# Fitting a minibinder to a phage gp6-like head-tail connector protein

This site on a phage gp6-like head-tail connector protein poses a problem of mixed chemistry. Its largely helical surface sets exposed leucines and isoleucines among arginines, acidic groups and small hydroxyl side chains, so a binder has to cover greasy patches without stranding their polar neighbors. All the structures here are models, and every binding outcome is predicted from them rather than measured.

Target sequence: MELYVTLEEVKKSIPGYVDYGKDDDRLTRLIKAAQSNLEKRLQRPLSDDGCLSDEGKLDEALRTAIIVKVATLYDTTSEISYARPYNTGIVEDLITPFIKFRGGSEV

Starting binder, a three-helix design of 75 residues: SLKILRKIAAGMSPDAQKELASLANDLVDANAKFRKAEEKKAKDDSDKAKKEVEKQYKNFQKAEDRFVQFILDNQ

A model of the two together, with the target as the first chain:
């Protein structure tokens, strides 16, 4: 799969980015996942002429969408991956605010 | 803390939120096991330790991919 954004561009989009070792592999997998999902939502490949600028590069809005999605996925997966160990009840902590019968929860 | 995940979850059904939380828990567990395997290998760089790191890395990748794919499929 052709990548339309670089690792450097993605890393610059992540506030306070710190390289925790093999993040290049993680970021590459996230770029591929974000691009595949964007193609599914558009119902067309990103290589279609309609996705490209006059210069033949991917439209800047589509590139921005990929970069933002990857940054969000990276932050979310990192936030979770480096959270406290499982014995802290992370599952219960995540769903508790979304139980509709509890006061103080708003969706 | 988990602000990003909570924002992502806010647009999901209660059943999807449960699955997301389960996948997040699996990701936490897989990453912890991978880091523990790395720590053990750093102390004793045996063939057994190397194979355990490879195994736990693959498990972490799978857990991360499942978590990411679920988010992408539910937005």
């Amino acid at each position: 799969m052709e990548l339309y954004v670089t690792l450097e561009e993605v890393k610059k989009s992540i506030p306070g980015y710190v390289d925790y070792g093999k993040d290049d592999d993680r970021l590459t997998r996230l770029i591929k996942a974000a691009q595949s999902n964007l193609e599914k939502r558009l119902q067309r490949p990103l290589s279609d002429d309609g996705c490209l600028s006059d210069e033949g590069k991917l439209d800047e809005a589509l590139r921005t969408a990929i970069i933002v999605k990857v940054a969000t996925l990276y932050d979310t997966t990192s936030e979770i991956s480096y959270a406290r160990p499982y014995n802290t009840g992370i599952v219960e902590d995540l769903i508790t605010p979304f139980i509709k019968f509890r006061g103080g929860s708003e969706v | 803390s988990l602000k990003i995940l909570r924002k992502i979850a806010a647009g999901m059904s209660p059943d999807a939120q449960k699955e997301l939380a389960s996948l997040a828990n699996d990701l936490v567990d897989a990453n912890a096991k991978f880091r523990k395997a790395e720590e053990k290998k750093a102390k004793d760089d045996s063939d057994k330790a190397k194979k355990e790191v490879e195994k736990q890395y693959k498990n972490f990748q799978k857990a991360e991919d499942r978590f990411v794919q679920f988010i992408l499929d539910n937005q």

## The middle helix and the third helix

The first step combines K18M and N25I in the binder's middle helix. Lys18 has no steady contact, while Asn25 rests on the target's Ile90 and Val91. The pair is predicted to loosen the binder's hold relative to the starting design. Met18 only grazes the target's Phe98, and Ile25 only grazes its Val91 and Leu94. The added hydrophobic groups apparently find little to bury themselves against, and the starting design stays.

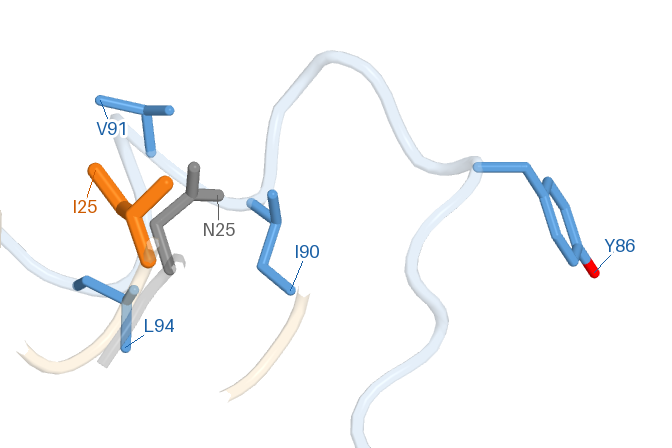
N25I near the target's Ile90, Val91 and Leu94, with the old side chain gray, the new one orange and target residues blue. These views use one predicted model apiece and draw its polar contacts as dashes; some don't hold up in repeat predictions, and the text doesn't count them.

Next come E64D, F67M and I71R in the third helix. Glu64 forms salt bridges with the target's Arg26 and Arg29, Phe67 lies on its Thr76, Thr77 and Ile80, and Ile71 meets its Leu73. With these mutations, predicted binding is greatly weakened. The variant has no reliable docked position, so its contacts cannot be read. A shorter acid may miss the arginines, and a charge may sit badly against leucine, but neither effect is isolated.

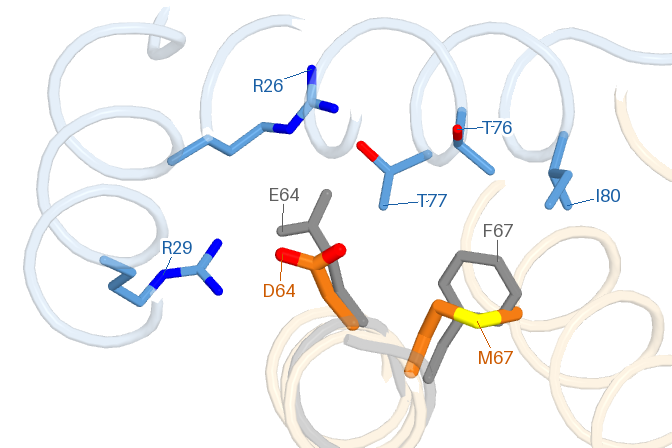
E64D and F67M, laid onto the earlier design's pose, beside the target's Arg26, Arg29, Thr76, Thr77 and Ile80.

## Around the target's Glu79 and Ser81

I4K and N31S replace Ile4, which touches the target's Asp75, and Asn31, which touches its Ser81. The result is predicted to be a better binder, and both mutations are carried forward. Lys4 forms a salt bridge with that aspartate and a backbone hydrogen bond to the target's Glu79, while Ser31 hydrogen-bonds to the Ser81 backbone. Either could explain the gain, since each supplies a polar partner.

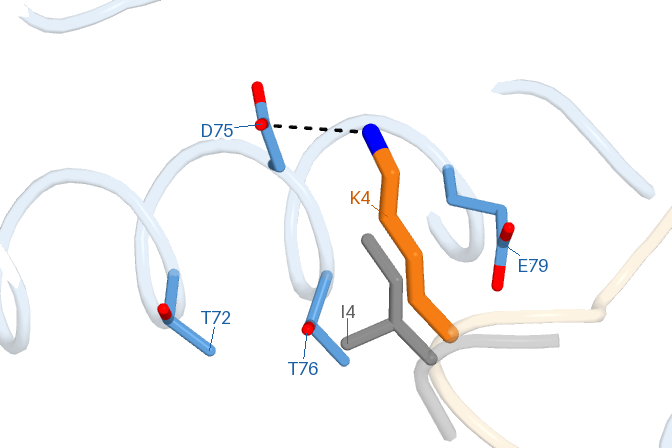
I4K beside the target's Asp75, Thr76 and Glu79.

The next step pairs L2H with R35T. Leu2 lies against the target's Glu79 and Ile90, and Arg35 bonds to its Ser81 backbone and leans on its Tyr82. The modelled hold is much looser than in the best design so far. His2 shifts to the target's Leu94, Thr35 turns to its Arg84, and the binder's Ser31 loses its hydrogen bond. Giving up these links to the Ser81 backbone may be part of the cost.

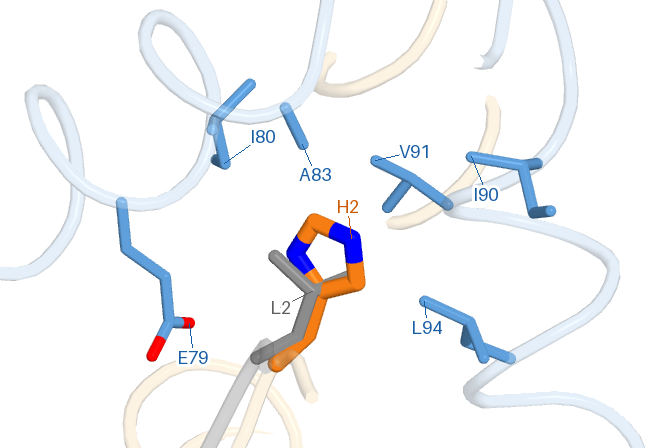
L2H among the target's Glu79, Ile80, Ile90 and Leu94.

F60W enlarges a binder ring that only brushes the target's Arg26 and Ser81. Predicted binding improves, and Trp60 joins the best design so far. It packs against the arginine and hydrogen-bonds to the serine. The indole probably suits this spot because it offers both a broad face and an NH donor, which phenylalanine lacks.

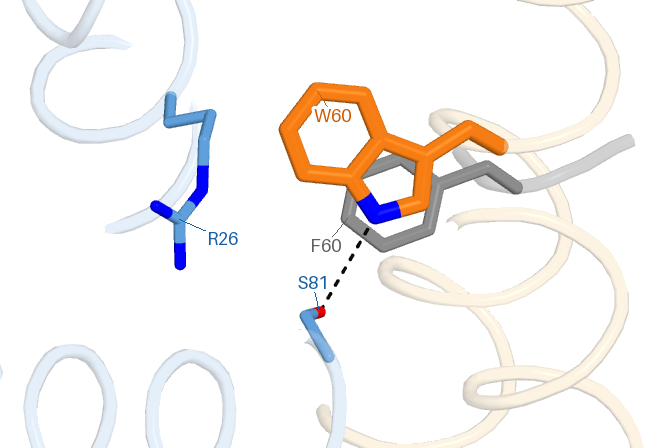
F60W with the target's Arg26 and Ser81.

L27F enlarges the binder leucine that sits on the target's Thr77 and Ile80. It is predicted to make a poorer binder. Phe27 touches the same residues, but the binder's Trp60 loses its hydrogen bond to the target's Ser81, which suggests that the ring crowds this region.

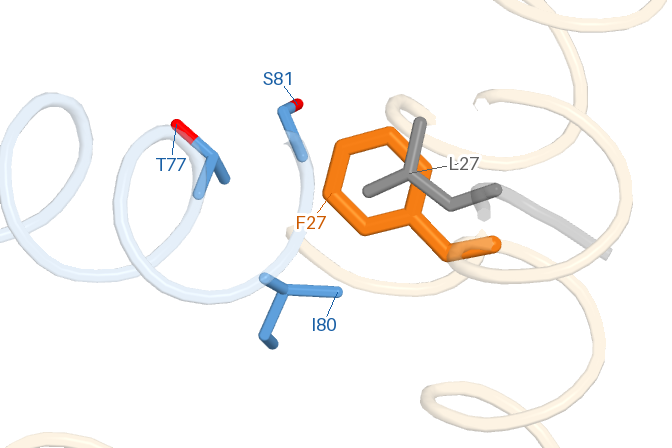
L27F beside the target's Thr77, Ile80 and Ser81.

The following step combines L27F, at that same contact, with F34L, where the binder has no steady target contact. The predicted hold is looser. Leu34 makes no lasting contact either, and the binder's Ser31 and Trp60 lose their bonds to the target's Ser81, as does its Tyr57 to Asp25. Trimming position 34 does not appear to accommodate Phe27.

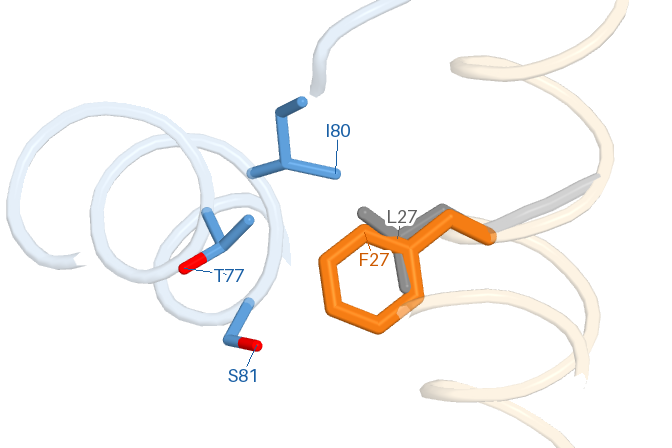
L27F near the target's Thr77, Ile80 and Ser81, with the old binder laid onto the new pose.

## The binder's N-terminus

L2F, K3E and M12F arrive together. Leu2 now touches the target's Glu79, Ile80 and Ile90, Lys3 makes a backbone hydrogen bond to that glutamate, and Met12 has no steady partner. Binding is predicted to improve, and all three are kept. Phe2 trades the target's Ile90 for Ala83, Glu3 retains the backbone bond, and Phe12 remains without a partner. The binder's Trp60 also gains packing on the target's Ser81. A better fit at position 2 is plausible, though the credit cannot be assigned.

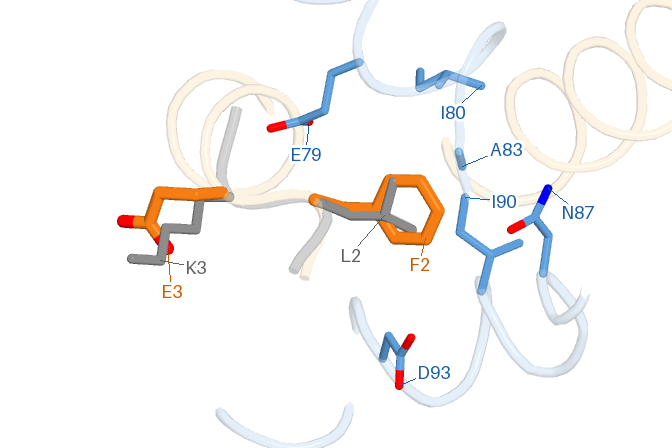
L2F and K3E near the target's Glu79, Ile80, Ala83 and Ile90.

F2N and L72M then change that phenylalanine and a binder leucine nestled among the target's Ala33, Asn37, Lys69 and Leu73. Against the best design so far, this is predicted to be a poorer binder. Met72 preserves the leucine's contacts, but Asn2 scarcely reaches the target's Glu79, and the binder's Glu3 and Lys4 lose their backbone bonds to it. A large hydrophobic residue at position 2 may help seat this end.

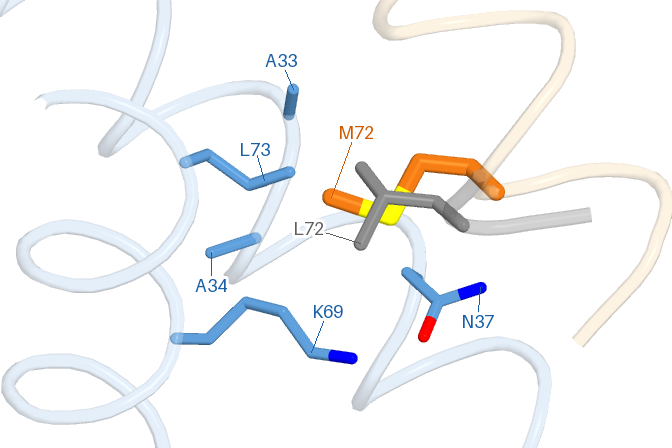
L72M among the target's Ala33, Asn37, Lys69 and Leu73.

## The central face and its surroundings

This step joins L27F and F34L to Q61E. Leu27 still sits on the target's Thr77 and Ile80, Phe34 has no steady contact, and Gln61 hydrogen-bonds to the target's Arg29. The computed hold is looser. Glu61 makes a salt bridge with that arginine, but the binder's Ser31 bond and Trp60 packing at the target's Ser81 disappear. Whatever the charge pair contributes, it seems not to offset the other changes.

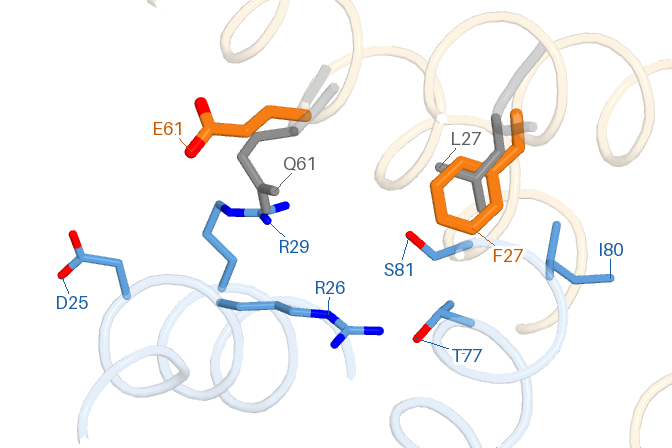
L27F and Q61E with the target's Arg29, Thr77, Ile80 and Ser81.

L27F is next tried alone in the Phe2 design, again replacing the leucine on the target's Thr77 and Ile80. Predicted binding is greatly weakened. The ring keeps those neighbors, while the binder's Trp60 loses both its packing and its bond to the target's Ser81. Crowding is again the likely reason.

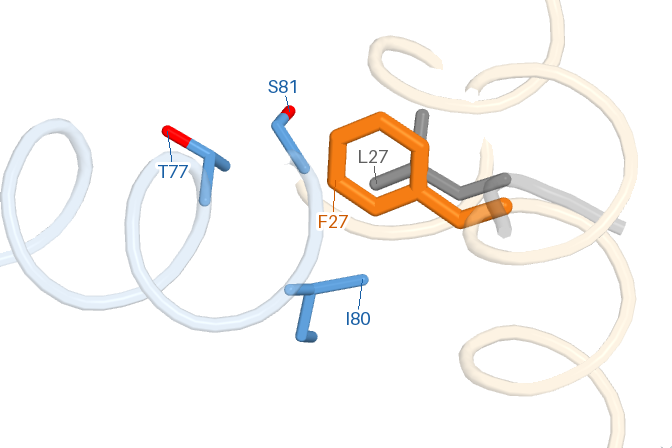
L27F against the target's Thr77, Ile80 and Ser81.

A49S alters a third-helix alanine with no steady target contact. It is predicted to leave the binder essentially unchanged and is not kept. Ser49 also lies away from the target, which probably explains the indifference.

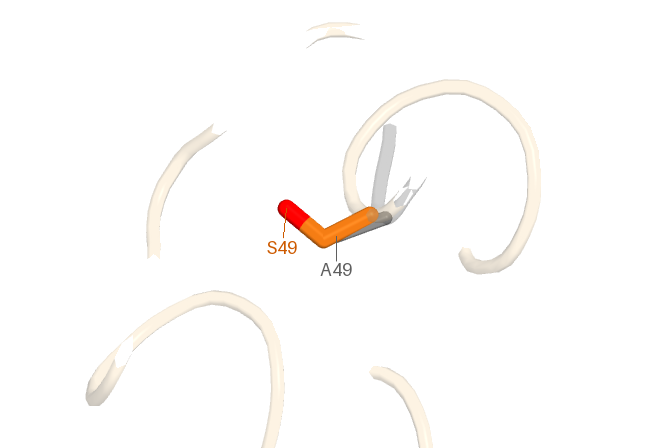
A49S, with no target residue close enough to be drawn.

I8A, L27F and Q61E change binder residues that touch, respectively, the target's Thr76, its Thr77 and Ile80, and its Arg29. The predicted hold is looser. Ala8 nearly loses the threonine, and Glu61 again forms its salt bridge. Phe27 now reaches the target's Ser81 as the binder's Ser31 and Trp60 lose their bonds there, consistent with the ring intruding on them.

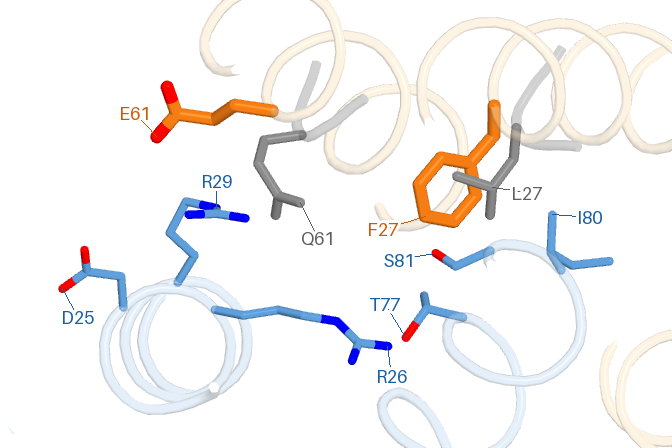
L27F and Q61E near the target's Arg29, Thr77, Ile80 and Ser81.

## The aromatic contacts

The next step makes F2L, N25E and W60L. Phe2 covers the target's Glu79, Ile80 and Ala83, Asn25 now only skims its Ile90 and Val91, and Trp60 engages its Arg26, Ser81 and Tyr82. Binding is predicted to weaken. Leu2 returns to the target's Ile90 and Glu25 bonds to its Val91 backbone, but Leu60 has no steady contact. Given the earlier F60W result, losing the indole is a likely contributor.

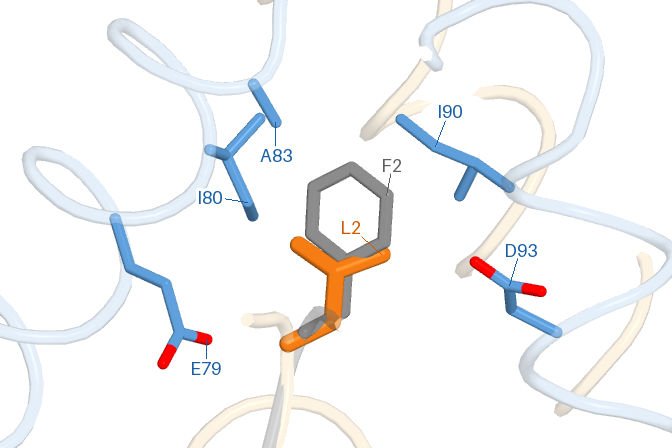
F2L among the target's Glu79, Ile80, Ala83 and Ile90.

A24M, F67S and Q75W follow. Ala24 brushes the target's Ile80, Phe67 covers its Thr76, Thr77 and Ile80, and Gln75 hydrogen-bonds to its Lys69. The result is predicted to be a far poorer binder. Met24 gains packing on the target's Ile80 and Ile90, and Trp75 on its Lys69, Thr72 and Leu73, but the lysine hydrogen bond is gone and Ser67 makes no steady contact. Either the vacated patch or the added bulk could be responsible.

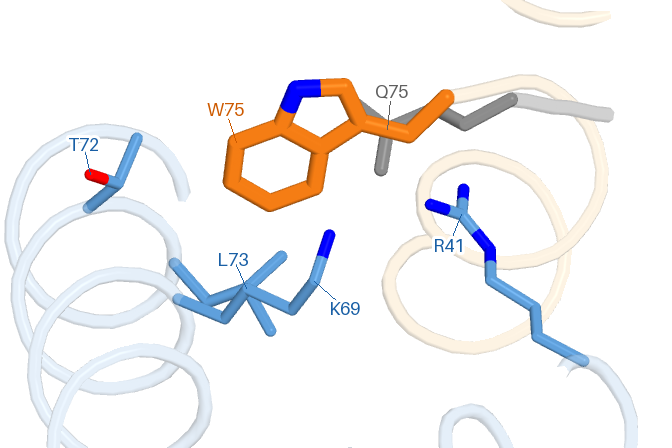
Q75W beside the target's Lys69, Thr72 and Leu73.

F67V changes only the binder ring covering the target's Thr76, Thr77 and Ile80. The predicted hold stays about as it was, and the mutation is not adopted. Val67 makes only glancing contact, while the binder's Leu5 picks up the target's Thr76, perhaps compensating. The ring therefore seems dispensable, so its removal alone may not explain the earlier large losses.

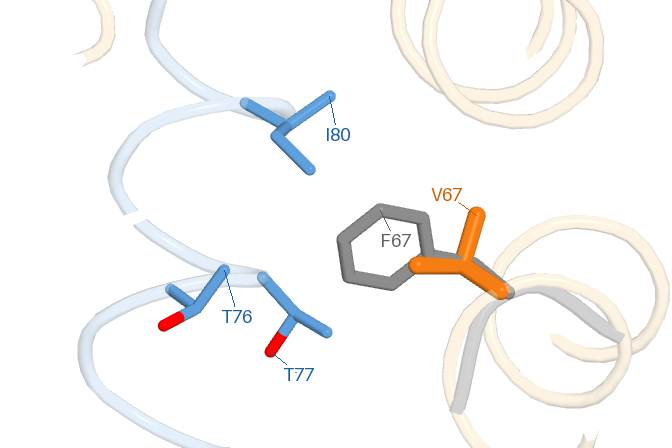
F67V near the target's Thr76, Thr77 and Ile80.

## What this target wants

The best design overall carries L2F, K3E, I4K, M12F, N31S and F60W. It has a confidently modelled interface and is predicted to bind far better than the start.

Final sequence: SFEKLRKIAAGFSPDAQKELASLANDLVDASAKFRKAEEKKAKDDSDKAKKEVEKQYKNWQKAEDRFVQFILDNQ

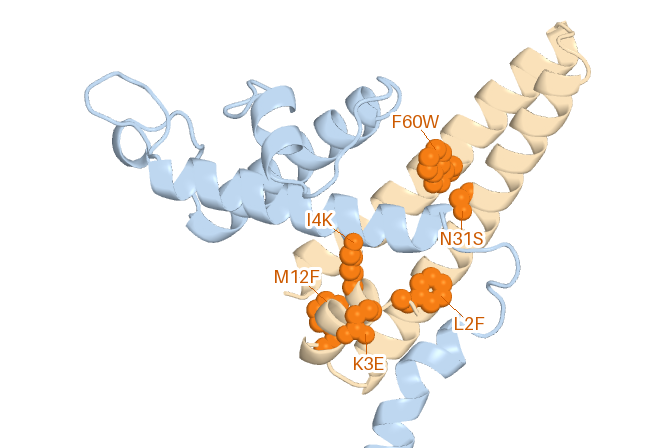
The final complex, with the target pale blue, the binder pale orange and side chains that differ from the start as orange spheres.

The predictions favor a binder that surrounds the target's Ile80 with hydrophobic groups while satisfying the polar residues beside it. The clearest preferences are tryptophan at binder position 60, facing the target's Arg26 and Ser81, and leucine over phenylalanine at 27. Combined mutations also support a large hydrophobic residue at 2, lysine at 4 facing the target's Asp75, and Ser31 and Arg35 bonding to its Ser81 backbone.

The binder's Glu64 and Asp65 pair with the target's Arg29, and its Val68, Ile71 and Leu72 cover Leu73, although none was tested alone. Position 67 tolerates valine as well as phenylalanine. The predictions argue chiefly against bulk at 27, a small polar residue at 2, and new contacts gained at the expense of those around the target's Ser81.